# Nanobody variants against the FKBP-type domain of trigger factor

The starting design is a 124-residue nanobody that sits, mainly through CDR2 and CDR3, on strands and loops of the FKBP-type PPIase domain of trigger factor from Natranaerobius thermophilus.

Target sequence: GDRLVIDFEGYVDGEPIEGGQAENHNIELGSNQFIPGFEEQLVGSKPGEEKEVKVTFPEDYQNEELKGKEATFNVKVKEIKKKNLL

Starting design: DVQLVESGGGLVQPGGSLRLSCAASGRTSSIRVMGWFRQAPGKEREFIGAIQVRLGMILYAVSEKGRFTISRDNSKNTLYLQMNSLRPEDTAVYYCAAAKRANDLDDEDEYLYWGQGTLVTVSS

This is the structural model for those sequences.
Amino acid sequence: GDRLVIDFEGYVDGEPIEGGQAENHNIELGSNQFIPGFEEQLVGSKPGEEKEVKVTFPEDYQNEELKGKEATFNVKVKEIKKKNLL
Amino acid sequence: DVQLVESGGGLVQPGGSLRLSCAASGRTSSIRVMGWFRQAPGKEREFIGAIQVRLGMILYAVSEKGRFTISRDNSKNTLYLQMNSLRPEDTAVYYCAAAKRANDLDDEDEYLYWGQGTLVTVSS
């Protein structure tokens, strides 16, 4: 999938997740590097677009403070790098 | 402050596997990112991949072809690099690094803490 350059900040119950923000994060769509539903909500994004991404951490997630919790990520898409390069 | 110690390097035959470990100690609560870099003789240090420790989100280098897997054991503050299908060109010193913020995870200048490195030699 395409690689996106994003800024994001995650929230649980309206409070910022400690250490849950990033700038200039590269994410490859379809990589399944993060929790289910995150990458799918970024499909079709355009540079400059801001999106609210809602996910639920799996019950078996290794971070005890986050597992089972619903989170909202405020995401800003800065760049899109197309993978289908010839 | 923060101390990073790599282990698991050694001599391995082409096609083999190794798992590297990086144990973090000291004031580790300030760490937001842990990552792996390597430096082959005569080459610049190269990003392999990194993990955001709170979220568990992983970024691999664009050049990575799926032979390496990053994982972390939160209970032990230990970062792992599983390397499969090793080739002679993977011969390098492998470094663990840590950062206090998640910004440009592939930029080595963002990493404040570095381990001593562990040598991996892939040769017949």

Numbering is sequential along each chain and follows no antibody scheme. In CDR2, binder Leu55 and Met57 rest on a hydrophobic patch that includes target Phe8, Ile17, Phe34 and Phe73. Binder Arg32 and Arg54 form salt bridges with target Glu18 and Glu65, respectively, while the CDR3 backbone pairs with that of target Glu23.

All structures and binding changes are computational predictions, not measurements. Each step modifies the parent sequence, meaning the best design so far, and is compared with it.

## CDR2 and the aromatic patch

Step 1, R54A, removes a CDR2 side chain that lies against target Glu18 and Gly19, hydrogen-bonds to the Glu18 backbone and pairs with Glu65. The replacement is predicted to be tolerated, without a gain, and is not kept. Ala54 retains contact with target Gly19 and a bond from its backbone to Asn63. Both arginine salt bridges disappear, while binder Gln52 gains a bond to the target Gly19 backbone, so the bridges may contribute little or be compensated.

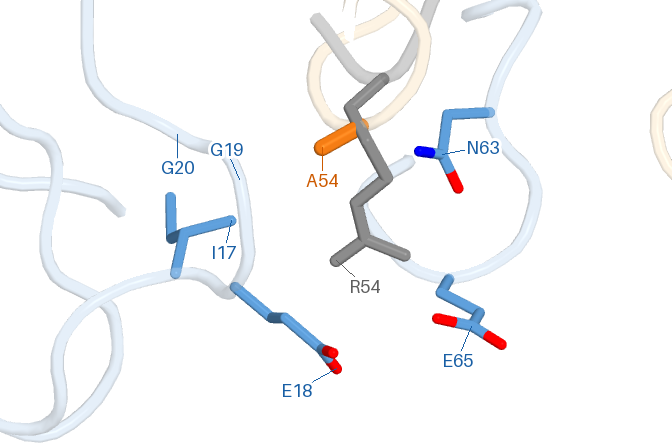
R54A near target Glu18, Gly19, Asn63 and Glu65, with the old side chain gray, the new one orange and target residues blue. Only one of the repeated predictions is pictured each time, with dashes for its possible hydrogen bonds; only those that persist from model to model count as bonds in the text.

Step 2, L55F, enlarges the leucine that meets target Phe8, Ile17, Gly20, Phe34 and Phe73. Predicted binding is about the same, and leucine stays. The ring reaches target Gly19, Phe57 and Leu66 but leaves Phe34, and binder Arg32 and Arg54 lose their polar bonds to target Glu18. These changes may cancel.

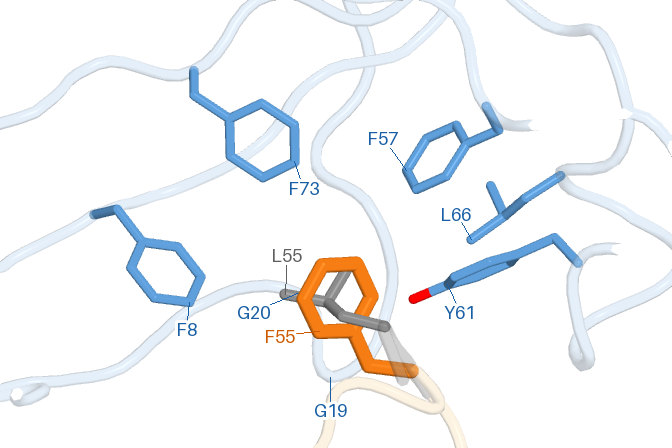
L55F among target Phe8, Phe57, Tyr61, Leu66 and Phe73.

Step 3, L55I, places a β-branched isomer on the same patch. It is neutral in silico and is not retained. Ile55 keeps target Phe8, Gly20 and Phe34 but loses Ile17 and Phe73, suggesting some latitude in how a hydrophobic group fills this site.

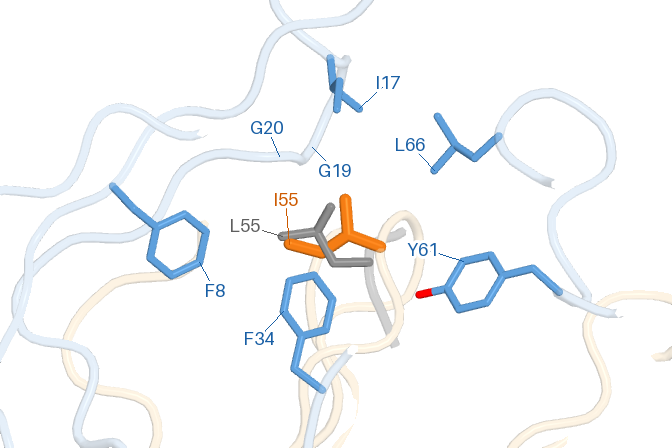
L55I beside target Phe8, Ile17, Gly20 and Phe34.

Step 4, Q52I, replaces a CDR2 glutamine that only grazes target Phe8, Ala22 and His25. The result is a large predicted gain, and the variant becomes the parent sequence. Ile52 brushes the same residues and target Gly19, so the contacts do not explain the effect. Possibly a nonpolar side chain is cheaper to shield from water here than an amide.

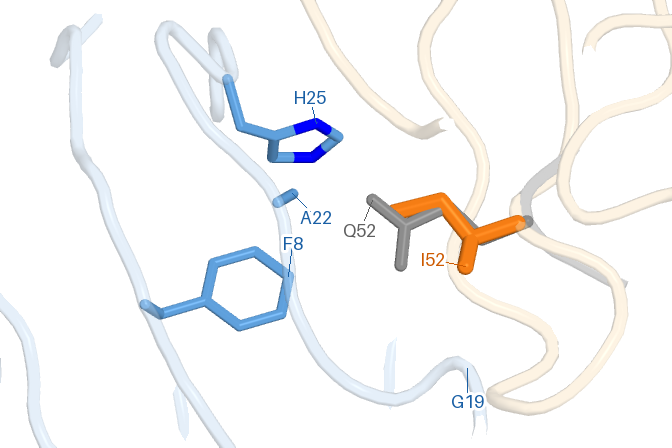
Q52I near target Phe8, Gly19, Ala22 and His25.

## Contacts around the central patch

Step 5, R54H/L55W/N103E, alters the arginine paired with target Glu65, the leucine on the aromatic patch and a CDR3 asparagine that hydrogen-bonds to target Asn24. The variant is predicted to bind far worse and is dropped. It cannot be placed reliably on the target. Tryptophan may be too bulky, or Glu103 may repel target Glu23, but no replacement is isolated.

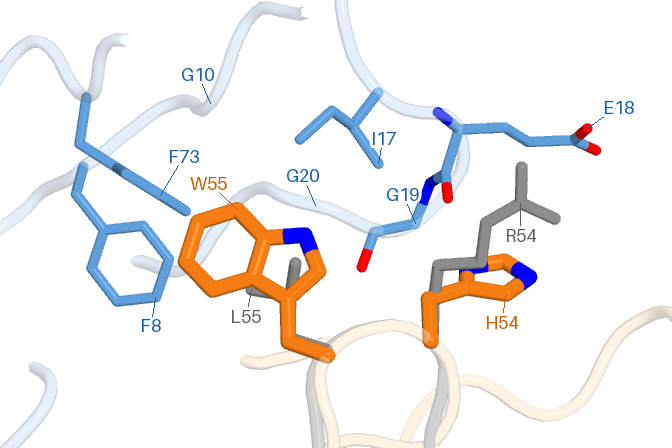
L55W and R54H laid onto the parent's pose, near target Phe8, Ile17, Glu18 and Phe73.

Step 6, R32K, shortens the CDR1 residue that pairs with target Glu18 and touches Gly19. Expected affinity is essentially unchanged, so arginine remains. Lys32 keeps only the Gly19 contact, again suggesting that this salt bridge is dispensable.

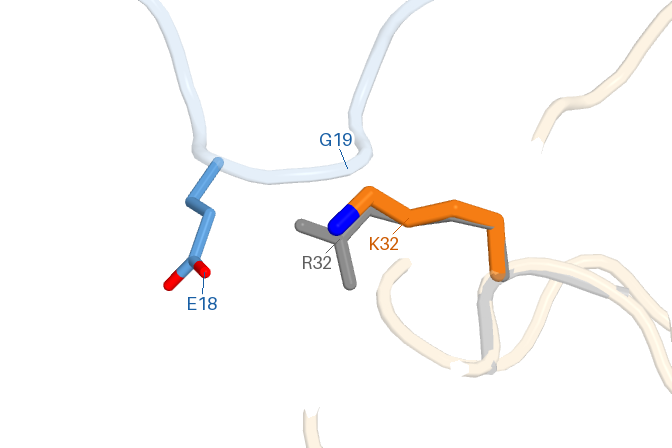
R32K beside target Glu18 and Gly19.

Step 7, L59Y, puts an aromatic ring where a CDR2 leucine rests against target Asn26. It underperforms in silico and is set aside. Tyr59 still meets Asn26, but the backbone of binder Arg72 loses a hydrogen bond to target Gln62. The larger side chain may shift how the nanobody sits.

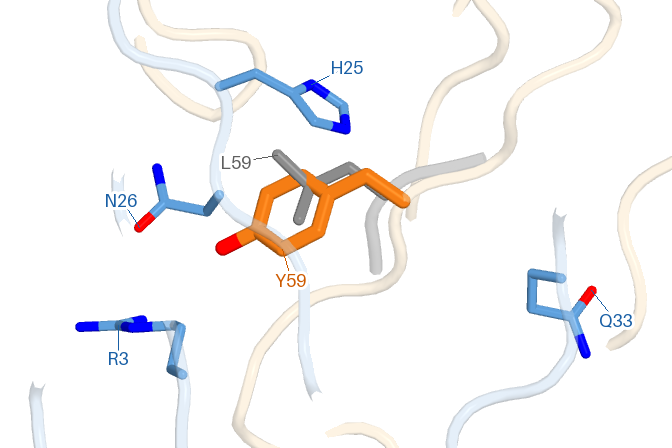
L59Y near target Arg3, His25, Asn26 and Gln33.

## CDR3 along target residues 22 to 26

Step 8, N103R/D104N/L105E, changes consecutive CDR3 residues. Asn103 bonds to target Asn24, Asp104 touches Asn24 and pairs backbones with Glu23, and Leu105 lightly contacts His25. The combination is predicted to bind better and is carried forward. Arg103 now forms a salt bridge with target Glu23, Asn104 preserves the aspartate's contacts, and Glu105 hydrogen-bonds to target His25. Binder Ile52 also settles against target Phe8. Better polar complementarity is a likely reason, though no single replacement can be credited.

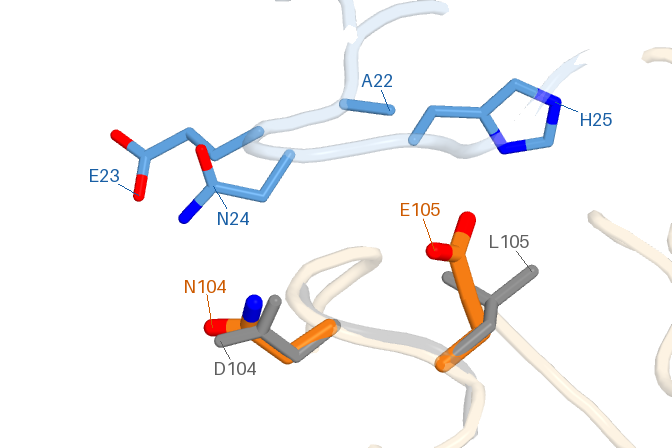
D104N and L105E alongside target Ala22, Glu23, Asn24 and His25.

## CDR2 and the target loop at Gln62

Step 9, G56E, adds a side chain where a CDR2 glycine makes only marginal contact with target Gln33 and Tyr61. It is expected to enhance affinity and joins the parent sequence. Glu56 lies against target Tyr61 and Gln62 and hydrogen-bonds to the backbone of Gln62 and Asn63. A carboxylate suits backbone NH groups, which probably explains the gain. Meanwhile, binder Leu59 moves from target Asn26 to His25, and binder Ile52 eases off target Phe8.

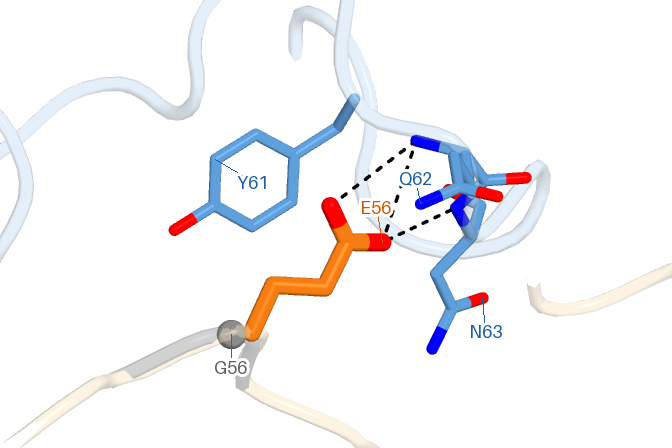
G56E beside target Tyr61, Gln62 and Asn63.

Step 10, E56Q, neutralizes this loop-bound glutamate while preserving its length. A predicted loss follows, and glutamate stays. Gln56 keeps the packing and the bond to the target Gln62 backbone but loses the bond to Asn63, plausibly because the amide replaces an accepting oxygen with a donor.

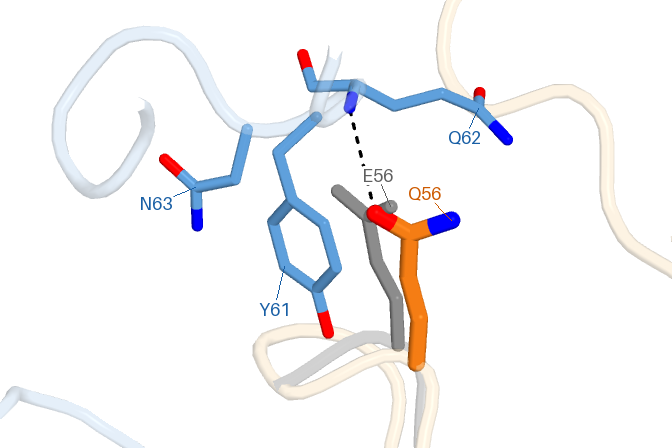
E56Q next to target Tyr61, Gln62 and Asn63.

Step 11, R54L/E56M/R103Q, removes the charges that engage target Glu65, the Gln62–Asn63 backbone and Glu23, respectively. It is predicted to be strongly damaging and is discarded. Leu54, Met56 and Gln103 still touch target Glu18, Tyr61 and Glu23, respectively, but the side-chain hydrogen bonds and salt bridges are gone. Packing alone apparently cannot replace them all.

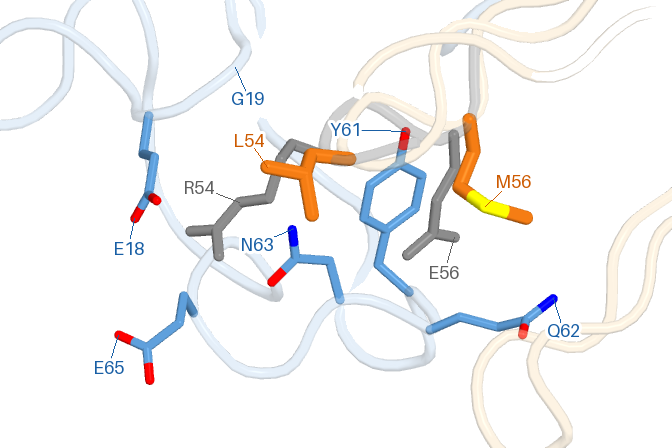
R54L and E56M near target Glu18, Tyr61, Asn63 and Glu65.

Step 12, R32T/R54K/E56P, replaces both arginines around target Glu18 and the glutamate on the Gln62 loop. The variant is predicted to bind worse, leaving the parent sequence unchanged. Thr32 scarcely reaches target Gly19, while Lys54 pairs with target Glu18. Pro56 touches target Tyr61 and Gln62 without the carboxylate's bonds, and binder framework residues Arg72 and Asn74 release Gln62. A looser hold on this loop may contribute.

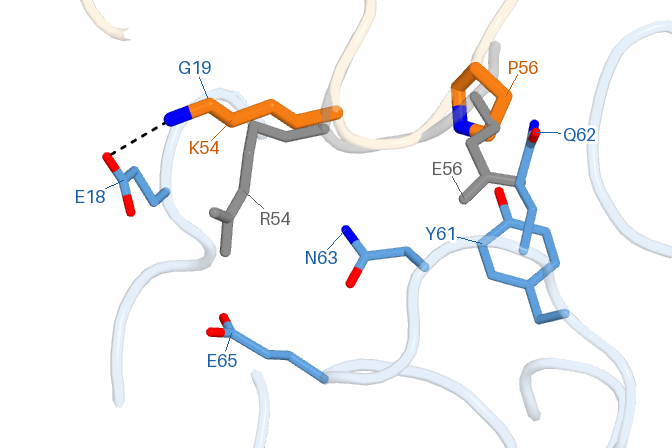
R54K and E56P near target Glu18, Tyr61, Gln62 and Glu65.

Step 13, E56D, keeps the charge facing the target Gln62–Asn63 backbone but shortens the side chain. It is expected to reduce affinity and is not adopted. Asp56 touches target Tyr61 and hydrogen-bonds to Gln62, but no longer to the loop backbone. Together with E56Q, this suggests that both reach and the carboxylate matter.

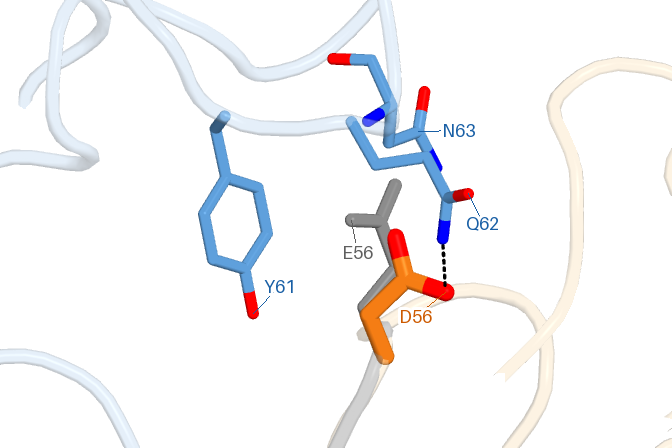
E56D beside target Tyr61, Gln62 and Asn63.

Step 14, R32K/E56G/R103K, puts lysines in place of the arginines paired with target Glu18 and Glu23 and removes the loop-binding glutamate. It underperforms the parent sequence in silico and is dropped. Lys103 preserves its salt bridge, whereas Lys32 and Gly56 make only glancing contacts. Given steps 6 and 9, losing Glu56 is the likeliest cause.

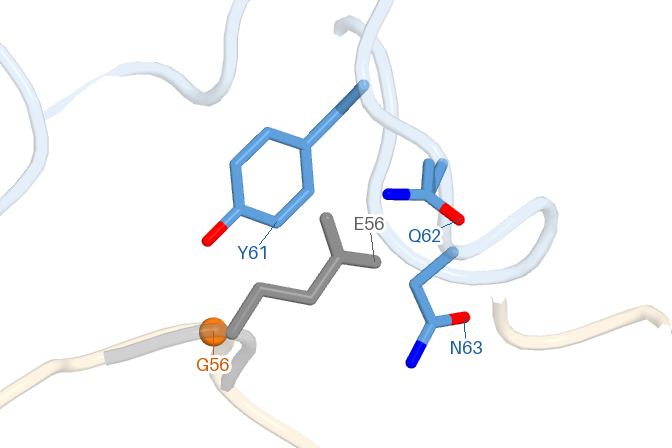
E56G near target Tyr61, Gln62 and Asn63.

## The CDR3 edge and its CDR2 neighbors

Step 15, D106S, replaces a CDR3 aspartate that skims target Asn26. There is no appreciable predicted change, and aspartate remains. Ser106 has no persistent target contact, consistent with a peripheral position.

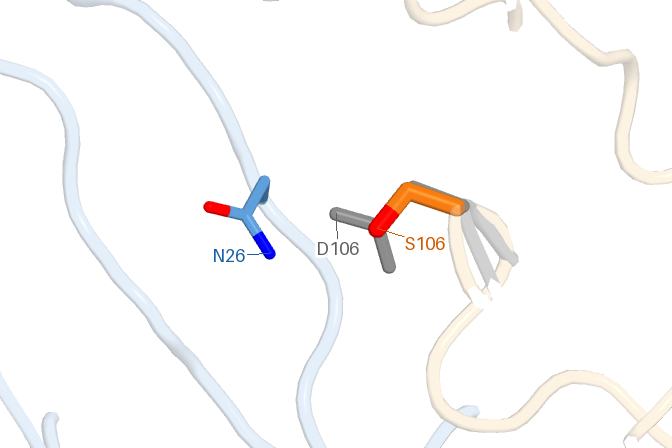
D106S near target Asn26.

Step 16, L55K/E56L/E105S, changes the leucine on the aromatic patch and the glutamates bonded to the target's Gln62 loop and His25. The predicted loss is large, and the variant is discarded. No dependable binding geometry emerges. Burying lysine among phenylalanines is probably costly, but that effect cannot be separated from the removal of the carboxylates.

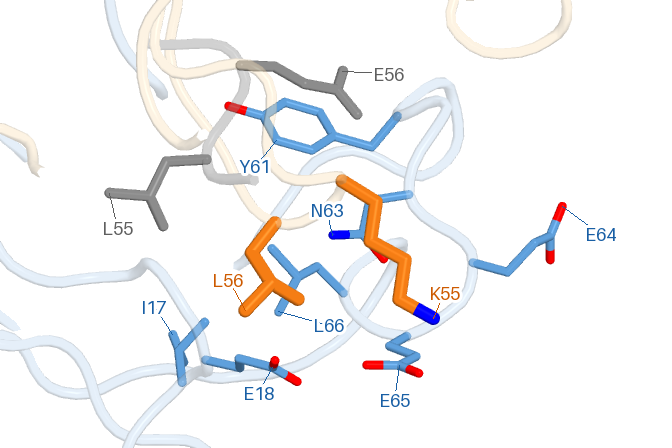
L55K and E56L laid onto the parent's pose, near target Ile17, Tyr61, Asn63 and Leu66.

Step 17, E56M/L59H/D106L, alters the loop-binding glutamate, the leucine on target His25 and the aspartate near target Asn26. It is expected to reduce affinity sharply and is not kept. Met56 lies against target Tyr61 and Gln62 without hydrogen bonds, His59 and Leu106 touch target Asn26, and binder Ile52 meets target Phe8 and His25. The added packing seems unable to offset the lost loop bonds, although any of the replacements may contribute.

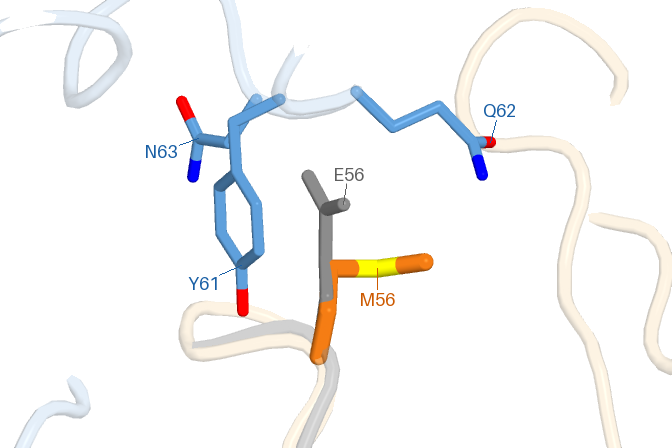
E56M beside target Tyr61, Gln62 and Asn63.

Step 18, N104S, shrinks a CDR3 residue that pairs backbones with target Glu23 and both touches and hydrogen-bonds to Asn24. It is predicted to be tolerated but brings no advantage, so asparagine stays. Ser104 loses the packing yet retains the hydrogen bonds, which may be all this position requires.

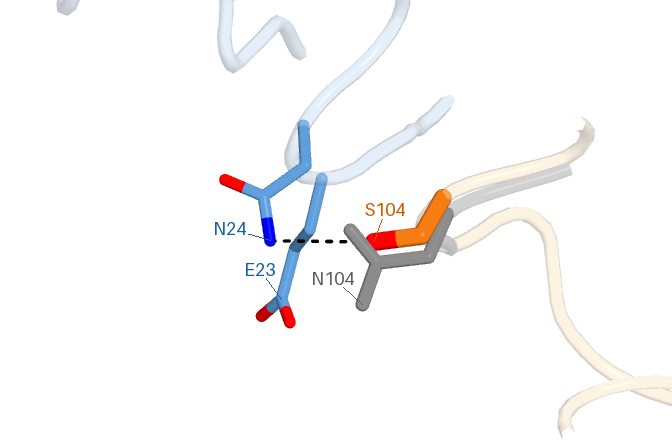
N104S alongside target Glu23 and Asn24.

## The interface as a whole

The best design in the series carries Q52I/G56E/N103R/D104N/L105E. Its interface is confidently modelled, and it is predicted to bind far better than the starting design.

Final design: DVQLVESGGGLVQPGGSLRLSCAASGRTSSIRVMGWFRQAPGKEREFIGAIIVRLEMILYAVSEKGRFTISRDNSKNTLYLQMNSLRPEDTAVYYCAAAKRARNEDDEDEYLYWGQGTLVTVSS

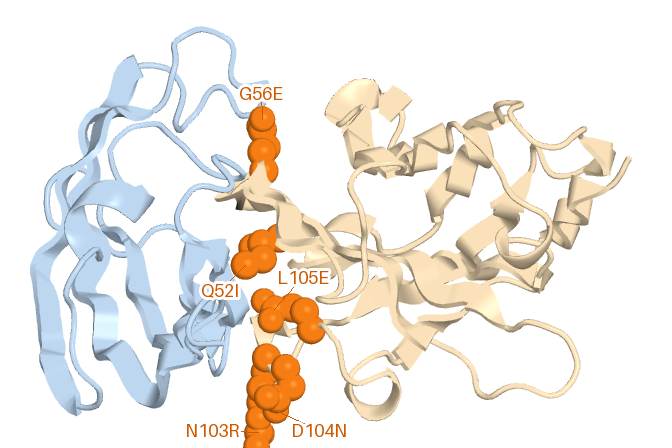
The final complex, with the target pale blue, the binder pale orange and side chains that differ from the start as orange spheres.

The predictions favor a hydrophobic CDR2 center flanked by well-placed polar groups. On the binder, isoleucine is strongly preferred to glutamine at 52. Position 55 accepts leucine, isoleucine or phenylalanine against the target's aromatic patch, alongside Met57, which is not varied. Position 56 favors glutamate, whose carboxylate reaches the backbone of target Gln62 and Asn63. In CDR3, the favored combination keeps the backbone pairing with target Glu23, with a positive residue at 103 facing that glutamate and Glu105 facing target His25.

Binder positions 32, 54, 104 and 106 each tolerate the single replacement tested. The predictions argue against shortening or neutralizing Glu56, placing tyrosine at 59, and combinations that put tryptophan or lysine at 55 or strip several charged contacts at once.